# Nanobody mutations against a DUF4279 domain-containing protein

A binder for this site has to cover a largely helical surface where charged and oily side chains lie close together. Three glutamates and an arginine need polar partners as they lose water, while the leucines and isoleucines beside them call for nonpolar contact. The target is a DUF4279 domain-containing protein from Neisseriaceae, possibly a single domain of it, and the binder is a 116-residue nanobody. All structures and outcomes here are computed predictions, untested by experiment.

Target: METTNLNECHLYFALTGNGFDPDKISTTLSTKATKIVREGSRIPGKIPVCSSWKYGTPLLRNGDVFRLGEIAEELIIPLLPLQEKITELIKIHNLSAIFMVVLTISTDEQDSTPALCFSPAVIEFCHSVGASIELDLYRS

Starting nanobody: EVQLVESGGGLVQAGGSLGLSCSASGLDISTYSMGWYRQAPGKQREFVARIAPLGLTDYADTVKGRFTISRDNAKNTVYLQMNSLKPEDTAVYYCSSDSLILPNYWGQGTLVTVSS

A model of the two together, with the target as the first chain:
């Protein structure tokens, strides 16, 4: 019950690539990105090595981390009607699609470890747009 | 204005069944996880069941196998079918939106009393 703050997660869908304008993704999809990363914005010519248009959740903590499957459904709901437009943008701009889970796991032996479960609907969405499902796992 | 209105509560004998409804207005439930919670007198409110926008469900251990949550997005309504009721199920049952992403709302509650 105490604040172990060690279980945290956020999820996002991203379109990544080089030489494209992430603002055009927002315009085409009529959907505001939750985060945009611009190629070379930190170190010109070096990092970040790609631009990204990201659509994600807030940071979730504690018990909410155990609802990952539900979070994934909530995240993709606005994207479902956009599947054809997303696929077209990927082709036009030669992008990679990623469904990312960023998860920090408690190292306290008494804390349960969150399970990862994706419903068939989430899996079908990722398949339809050619998105990889990736996990970025950390120990706190 | 968002309103969640529960109905279907009442008195039922142990072993019986009861169906609850939650009608939403001012909120499109199709994009929400929706849930049922309950609060017995003198106790903390506890989770009962939840259904995600695309159908993934979760249940409290104490109700698994006996309760079924469902949704009808066309009617903007969430249901809780309660079977094999026990006196311990006596509580005020609250409908809520239960999103981890969007702002959430609560209904006013409907009383379920299970007599032995």
């Amino acid at each position: 019950m105490e604040t172990t703050n060690l279980n945290e997660c956020h999820l996002y869908f991203a379109l990544t690539g080089n030489g494209f304008d992430p603002d055009k993704i927002s315009t085409t999809l009529s959907t505001k990105a939750t985060k945009i990363v611009r190629e070379g914005s930190r170190i010109p010519g070096k990092i970040p090595v790609c631009s990204s248009w990201k659509y994600g959740t807030p940071l979730l903590r504690n018990g909410d981390v155990f609802r990952l499957g539900e979070i994934a459904e909530e995240l993709i709901i606005p994207l479902l009607p956009l599947q054809e437009k997303i696929t077209e943008l990927i082709k036009i701009h030669n992008l990679s699609a990623i469904f990312m889970v960023v998860l920090t796991i408690s190292t306290d032996e008494q804390d349960s470890t969150p399970a990862l479960c994706f419903s068939p609907a989430v899996i079908e969405f990722c398949h339809s747009v050619g998105a990889s499902i990736e996990l970025d796992l950390y120990r706190s | 204005e968002v309103q969640l209105v529960e109905s279907g509560g009442g008195l039922v004998q142990a072993g019986g069944s009861l169906g609850l409804s939650c009608s939403a207005s001012g909120l499109d439930i199709s994009t929400y996880s929706m849930g049922w919670y309950r609060q017995a007198p003198g106790k903390q409110r506890e989770f009962v069941a939840r259904i995600a926008p695309l159908g993934l469900t979760d249940y409290a251990d104490t109700v698994k196998g006996r309760f079924t949550i469902s949704r009808d997005n066309a009617k903007n309504t969430v249901y809780l079918q309660m079977n094999s009721l026990k006196p311990e199920d006596t509580a005020v049952y609250y409908c809520s939106s239960d999103s981890l992403i969007l702002p959430n709302y609560w209904g006013q509650g409907t009383l379920v009393t299970v007599s032995s």

Numbering is sequential along each chain and follows no antibody scheme. The nanobody uses all three of its binding loops, CDR1 to CDR3. Each mutant is made from, and compared with, the incumbent, meaning the best design so far.

Mutant 1. R50E is evaluated for binding, and the prediction is strongly unfavorable. In CDR2, Arg50 forms a salt bridge with target Glu70 and lies against target Arg67 despite their shared charge. Glutamate would turn the attraction to Glu70 into repulsion, a likely reason that the mutant cannot be placed reliably on the target.

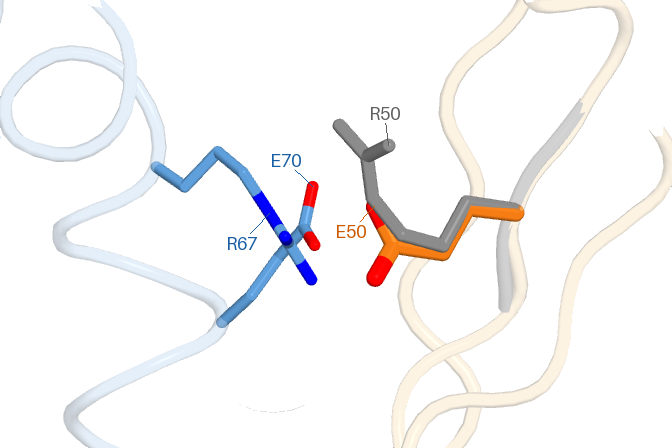
R50E is overlaid on the incumbent's pose, with the old side chain gray, the new one orange, and target Arg67 and Glu70 blue. Dashes in these pictures mark polar contacts in a single prediction; a bond that most other predictions lack is treated as absent in the text.

Mutant 2. Owing to P53I, D98S and I101T, the predicted complex weakens greatly. In the incumbent, Pro53 rests on target Glu74 and Ile77, Asp98 forms a salt bridge with target Arg67, and Ile101 touches Glu74. Serine cannot keep that charge pair, but with three mutations and no dependable structure, the cause stays open.

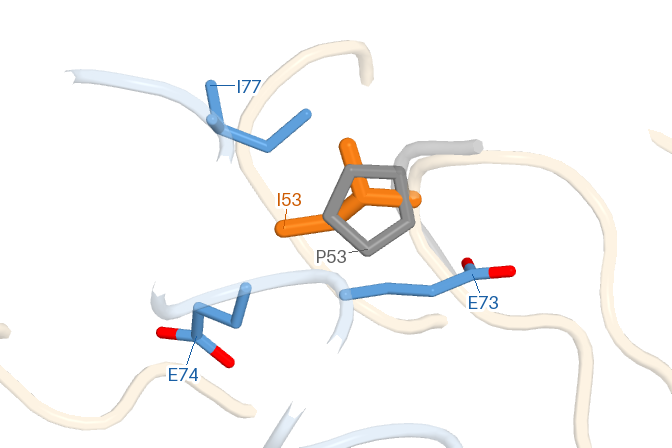
P53I is shown beside target Glu73, Glu74 and Ile77.

Mutant 3. Applied to this binder, L54A is predicted to be highly detrimental. Leu54 reaches from CDR2 past target Glu73 into a nonpolar patch of Ile76, Ile77, Leu80 and Ala121. The mutant's placement is uncertain, but alanine is probably too short to cover this patch.

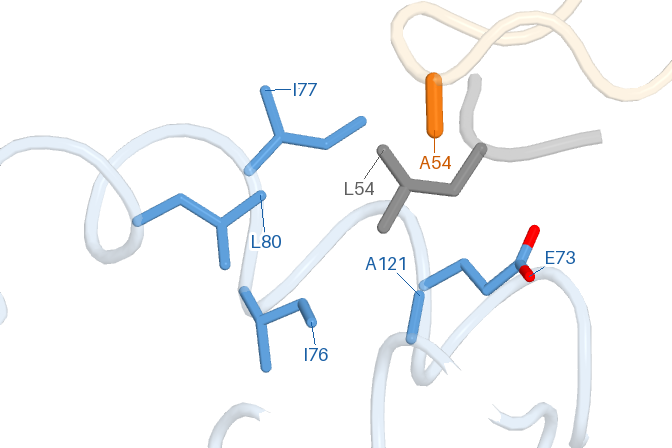
L54A is shown among target Glu73, Ile76, Ile77, Leu80 and Ala121.

Mutant 4. For S99K, the computed call on binding is unfavorable. Ser99 in CDR3 hydrogen-bonds to target Glu74, which lysine only grazes. The binder also loses contacts from Asp98 and Leu100 to target Arg67, and from Leu56 to target Glu70. An opposite charge seems of little use when the longer side chain does not fit the geometry.

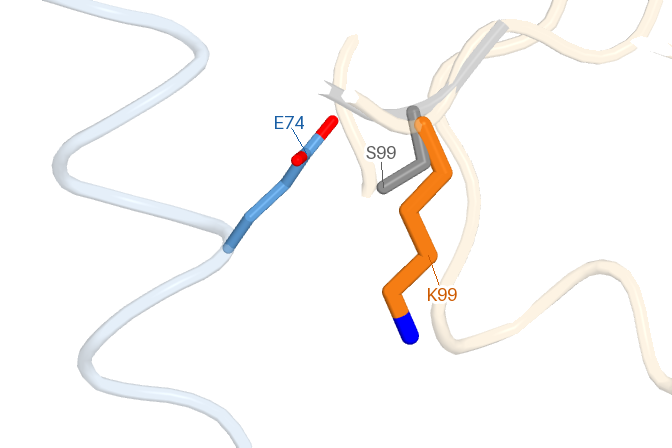
S99K is shown next to target Glu74.

Mutant 5. With P53K, the modelled complex becomes much weaker. Proline's compact ring sits against target Glu74 and Ile77 and restricts the CDR2 backbone. Lysine may sacrifice both fit and loop shape, though there is no trustworthy pose to confirm this.

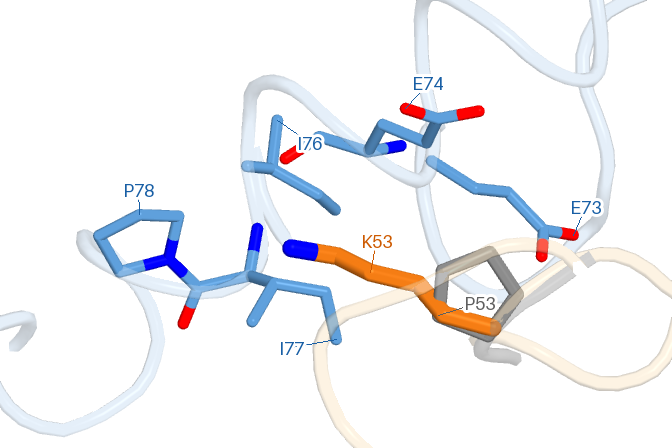
P53K is overlaid on the incumbent's pose near target Glu73, Glu74 and Ile77.

Mutant 6. Together, R50K, L56K and D98N are predicted to harm binding severely. They alter both salt bridges, to target Glu70 and Arg67, and put a charge where binder Leu56 covers target Gly69 and Glu70. No clear binding mode emerges, and the three effects cannot be separated.

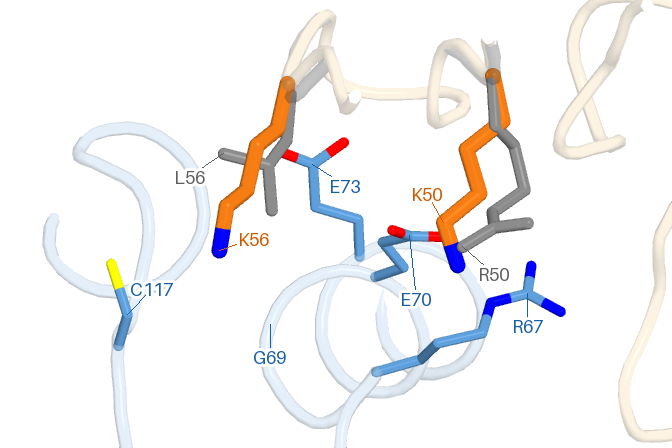
R50K and L56K are overlaid on the incumbent's pose near target Arg67, Gly69, Glu70 and Glu73.

Mutant 7. T31I is assessed, and the predicted effect on binding is favorable. Both side chains at this CDR1 position touch target Ile77. Replacing threonine's hydroxyl with hydrocarbon plausibly gives that nonpolar residue a better partner. This mutant becomes the incumbent.

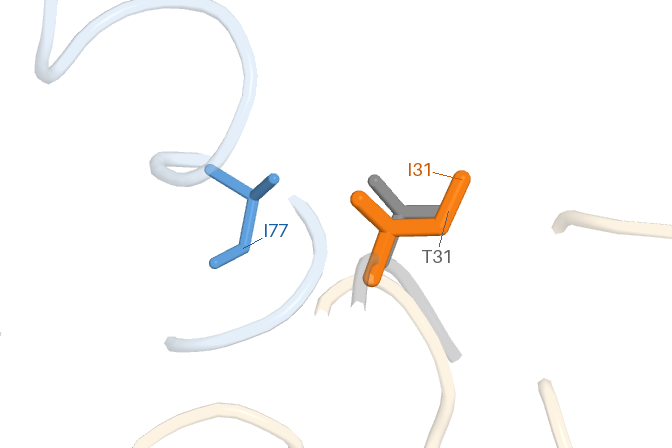
T31I is shown against target Ile77.

Mutant 8. Under I31A, D58E and D98N, the predicted complex weakens sharply. The binder's side chain facing target Ile77 shrinks, an acid remains near target Glu70, and the charge that pairs with target Arg67 disappears. Any of these could contribute, and the modelled pose is too uncertain to say which.

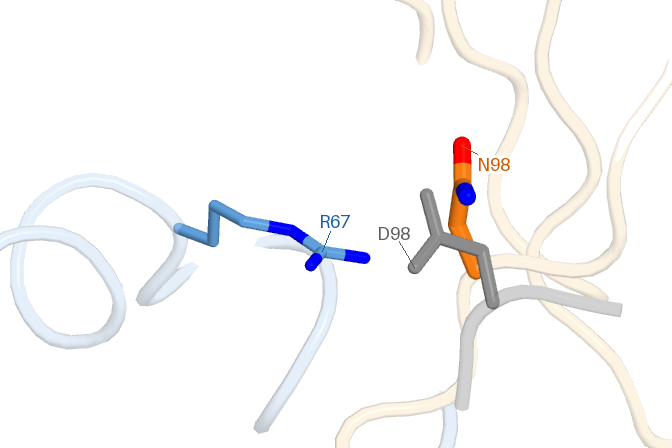
D98N is shown beside target Arg67.

Mutant 9. In this binder, L56Y is expected to be very damaging to binding. Leu56 lies over target Gly69 and Glu70 and makes a backbone hydrogen bond with target Glu73, whereas tyrosine merely brushes Glu73. Binder Ile101 also shifts from target Ile71 to Thr57, suggesting that the bulky ring disturbs how the whole nanobody sits.

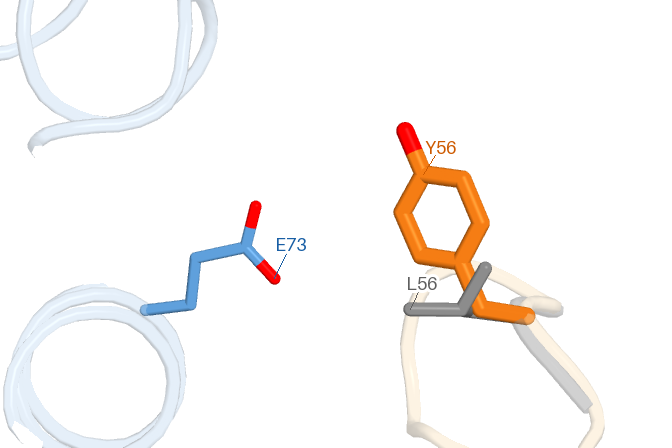
L56Y is shown near target Glu73, with the incumbent overlaid on the mutant's pose.

Mutant 10. S33R, P53Y and D98W are evaluated together, and the prediction is strongly unfavorable. Large side chains replace binder Ser33, which hydrogen-bonds to target Glu74, Pro53, which meets Glu74 and Ile77, and Asp98, the partner of target Arg67. Crowding is plausible, but no reliable structure shows it.

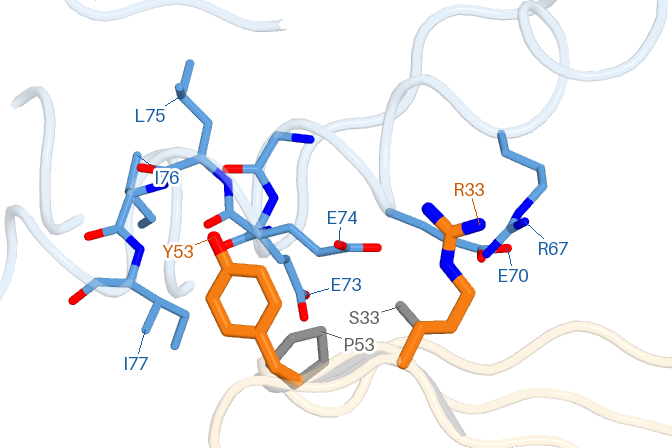
P53Y and S33R are overlaid on the incumbent's pose near target Glu70, Glu73, Glu74 and Ile77.

Mutant 11. Owing to R50K, L54K and D58Y, the computed complex is far weaker. Binder Lys54 would bring a charge into the target's nonpolar patch, while the other two mutations change the surroundings of target Glu70. The mutant finds no convincing pose, and no single mutation can be blamed.

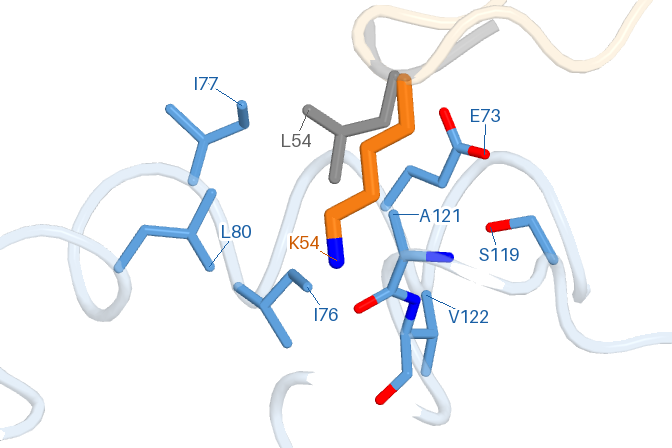
L54K is overlaid on the incumbent's pose among target Ile76, Ile77, Leu80 and Ala121.

Mutant 12. R50S is predicted to be highly detrimental to binding. Serine hydrogen-bonds to target Glu70, but arginine's salt bridge and packing are gone, as is binder Leu56's backbone bond to target Glu73. Read alongside R50E, this suggests that the position needs arginine's reach and charge, and that avoiding repulsion is not enough.

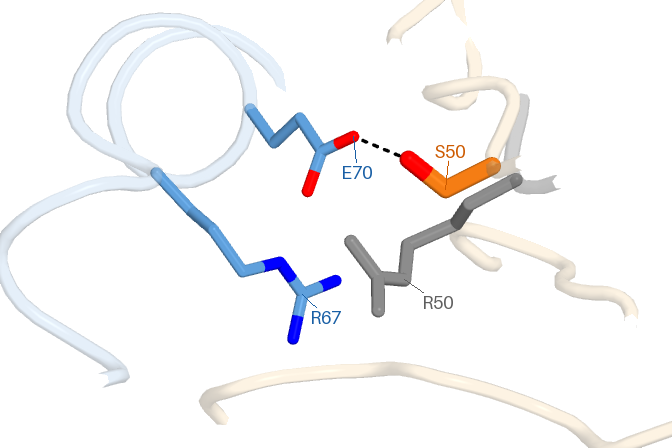
R50S is shown with target Arg67 and Glu70.

Mutant 13. For I101L, the computed verdict on binding is favorable. Ile101 in CDR3 touches target Ile71 and Glu74. Leucine exchanges Ile71 for target Thr57, keeps Glu74 and adds a backbone hydrogen bond to it. Since the side chains are isomers, the gain probably comes from shape, with the branch moved away from the backbone. Leu101 joins Ile31 in the incumbent.

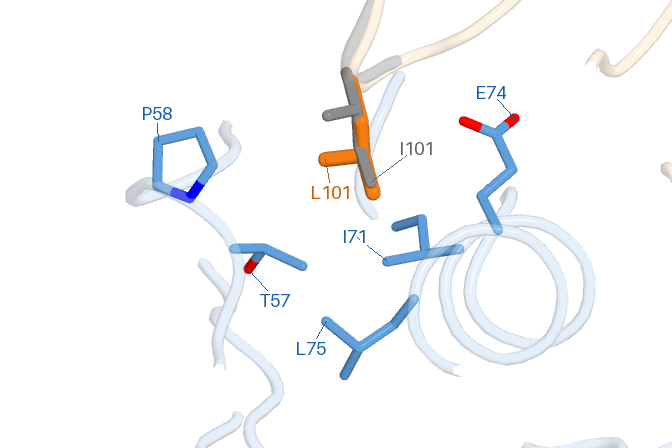
I101L is shown among target Thr57, Ile71, Glu74 and Leu75.

Mutant 14. With P53K, now made in the new incumbent, the predicted complex again weakens greatly. Proline's fit against target Glu74 and Ile77 is given up, and no credible pose results. The gains in CDR1 and CDR3 evidently cannot compensate.

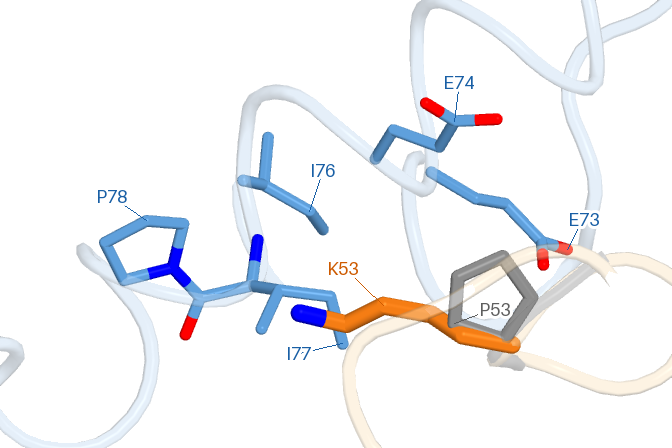
P53K is overlaid on the current incumbent's pose near target Glu73, Glu74 and Ile77.

Mutant 15. Applied together, S30G, D58N and L100V are predicted to benefit binding. Binder position 30 only skims target Ile77, before and after. Asn58 removes a negative charge near target Glu70, which may ease repulsion. Val100 keeps leucine's contacts with target Asp64, Arg67, Ile71 and Glu74, and adds target Leu60. Elsewhere, binder Leu101 gains target Leu75, while binder Ser99 loses its hydrogen bond to Glu74. All three mutations enter the incumbent, with their individual contributions unknown.

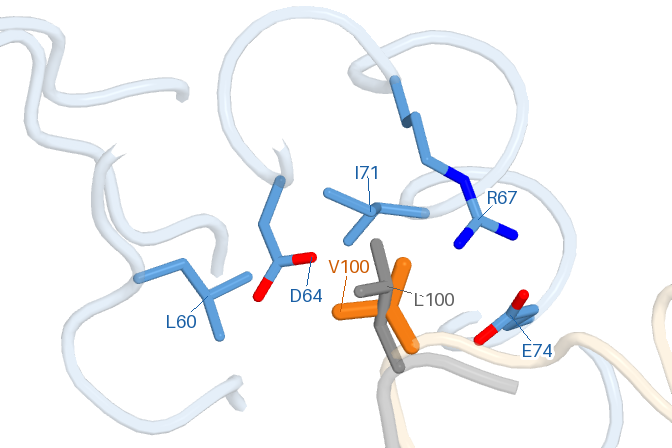
L100V is shown among target Leu60, Asp64, Arg67, Ile71 and Glu74.

Mutant 16. D98W is evaluated for binding, and the prediction is unfavorable. Tryptophan lies against target Arg67 and Ile71 but gives up aspartate's salt bridge and backbone hydrogen bond to Arg67. Among other shifts, binder Ser33 switches from target Glu74 to Glu70, and binder Ser99 regains Glu74. The added packing apparently does not repay the lost polar pairing, so the incumbent stays.

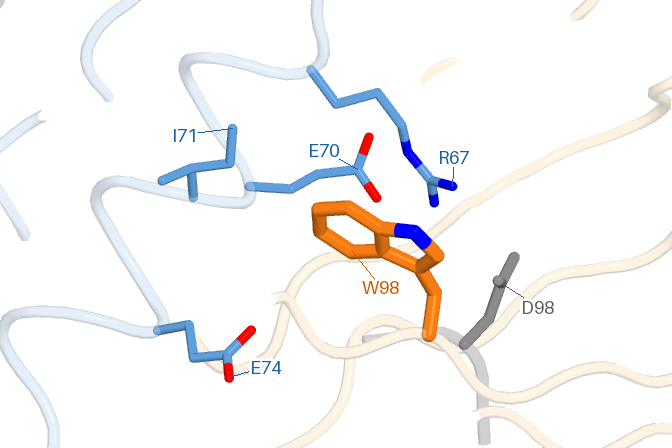
D98W is shown with target Arg67, Glu70, Ile71 and Glu74.

The best design overall is mutant 15, which carries S30G, T31I, D58N, L100V and I101L. It is predicted to bind far better than the starting nanobody, and its interface is modelled with confidence.

Final nanobody: EVQLVESGGGLVQAGGSLGLSCSASGLDIGIYSMGWYRQAPGKQREFVARIAPLGLTNYADTVKGRFTISRDNAKNTVYLQMNSLKPEDTAVYYCSSDSVLLPNYWGQGTLVTVSS

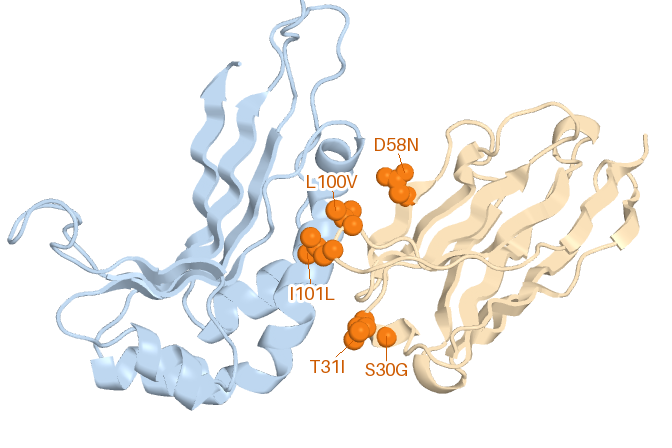
The final complex shows the target in pale blue and the binder in pale orange, with side chains that differ from the start as orange spheres.

The predictions favor a binder that answers this target's charges at two specific places, with Arg50 against target Glu70 and Asp98 against target Arg67. Along the target helix, they favor a compact, nonpolar CDR2: Pro53 on target Glu74 and Ile77, Leu54 in the oily patch, and Leu56 over target Gly69 and Glu70. Binder Ser33 supplies a hydrogen bond to Glu74, though it is never mutated alone.

Around that core, the predicted gains come from modest changes, namely nonpolar isoleucine at binder position 31 and leucine at 101. Gly30, neutral Asn58 and Val100 are supported only as a group. The predictions argue against breaking either salt bridge, shortening Leu54, or placing a large aromatic ring at binder position 56 or 98. They also disfavor lysine at 53 or 99, even with target glutamates close by.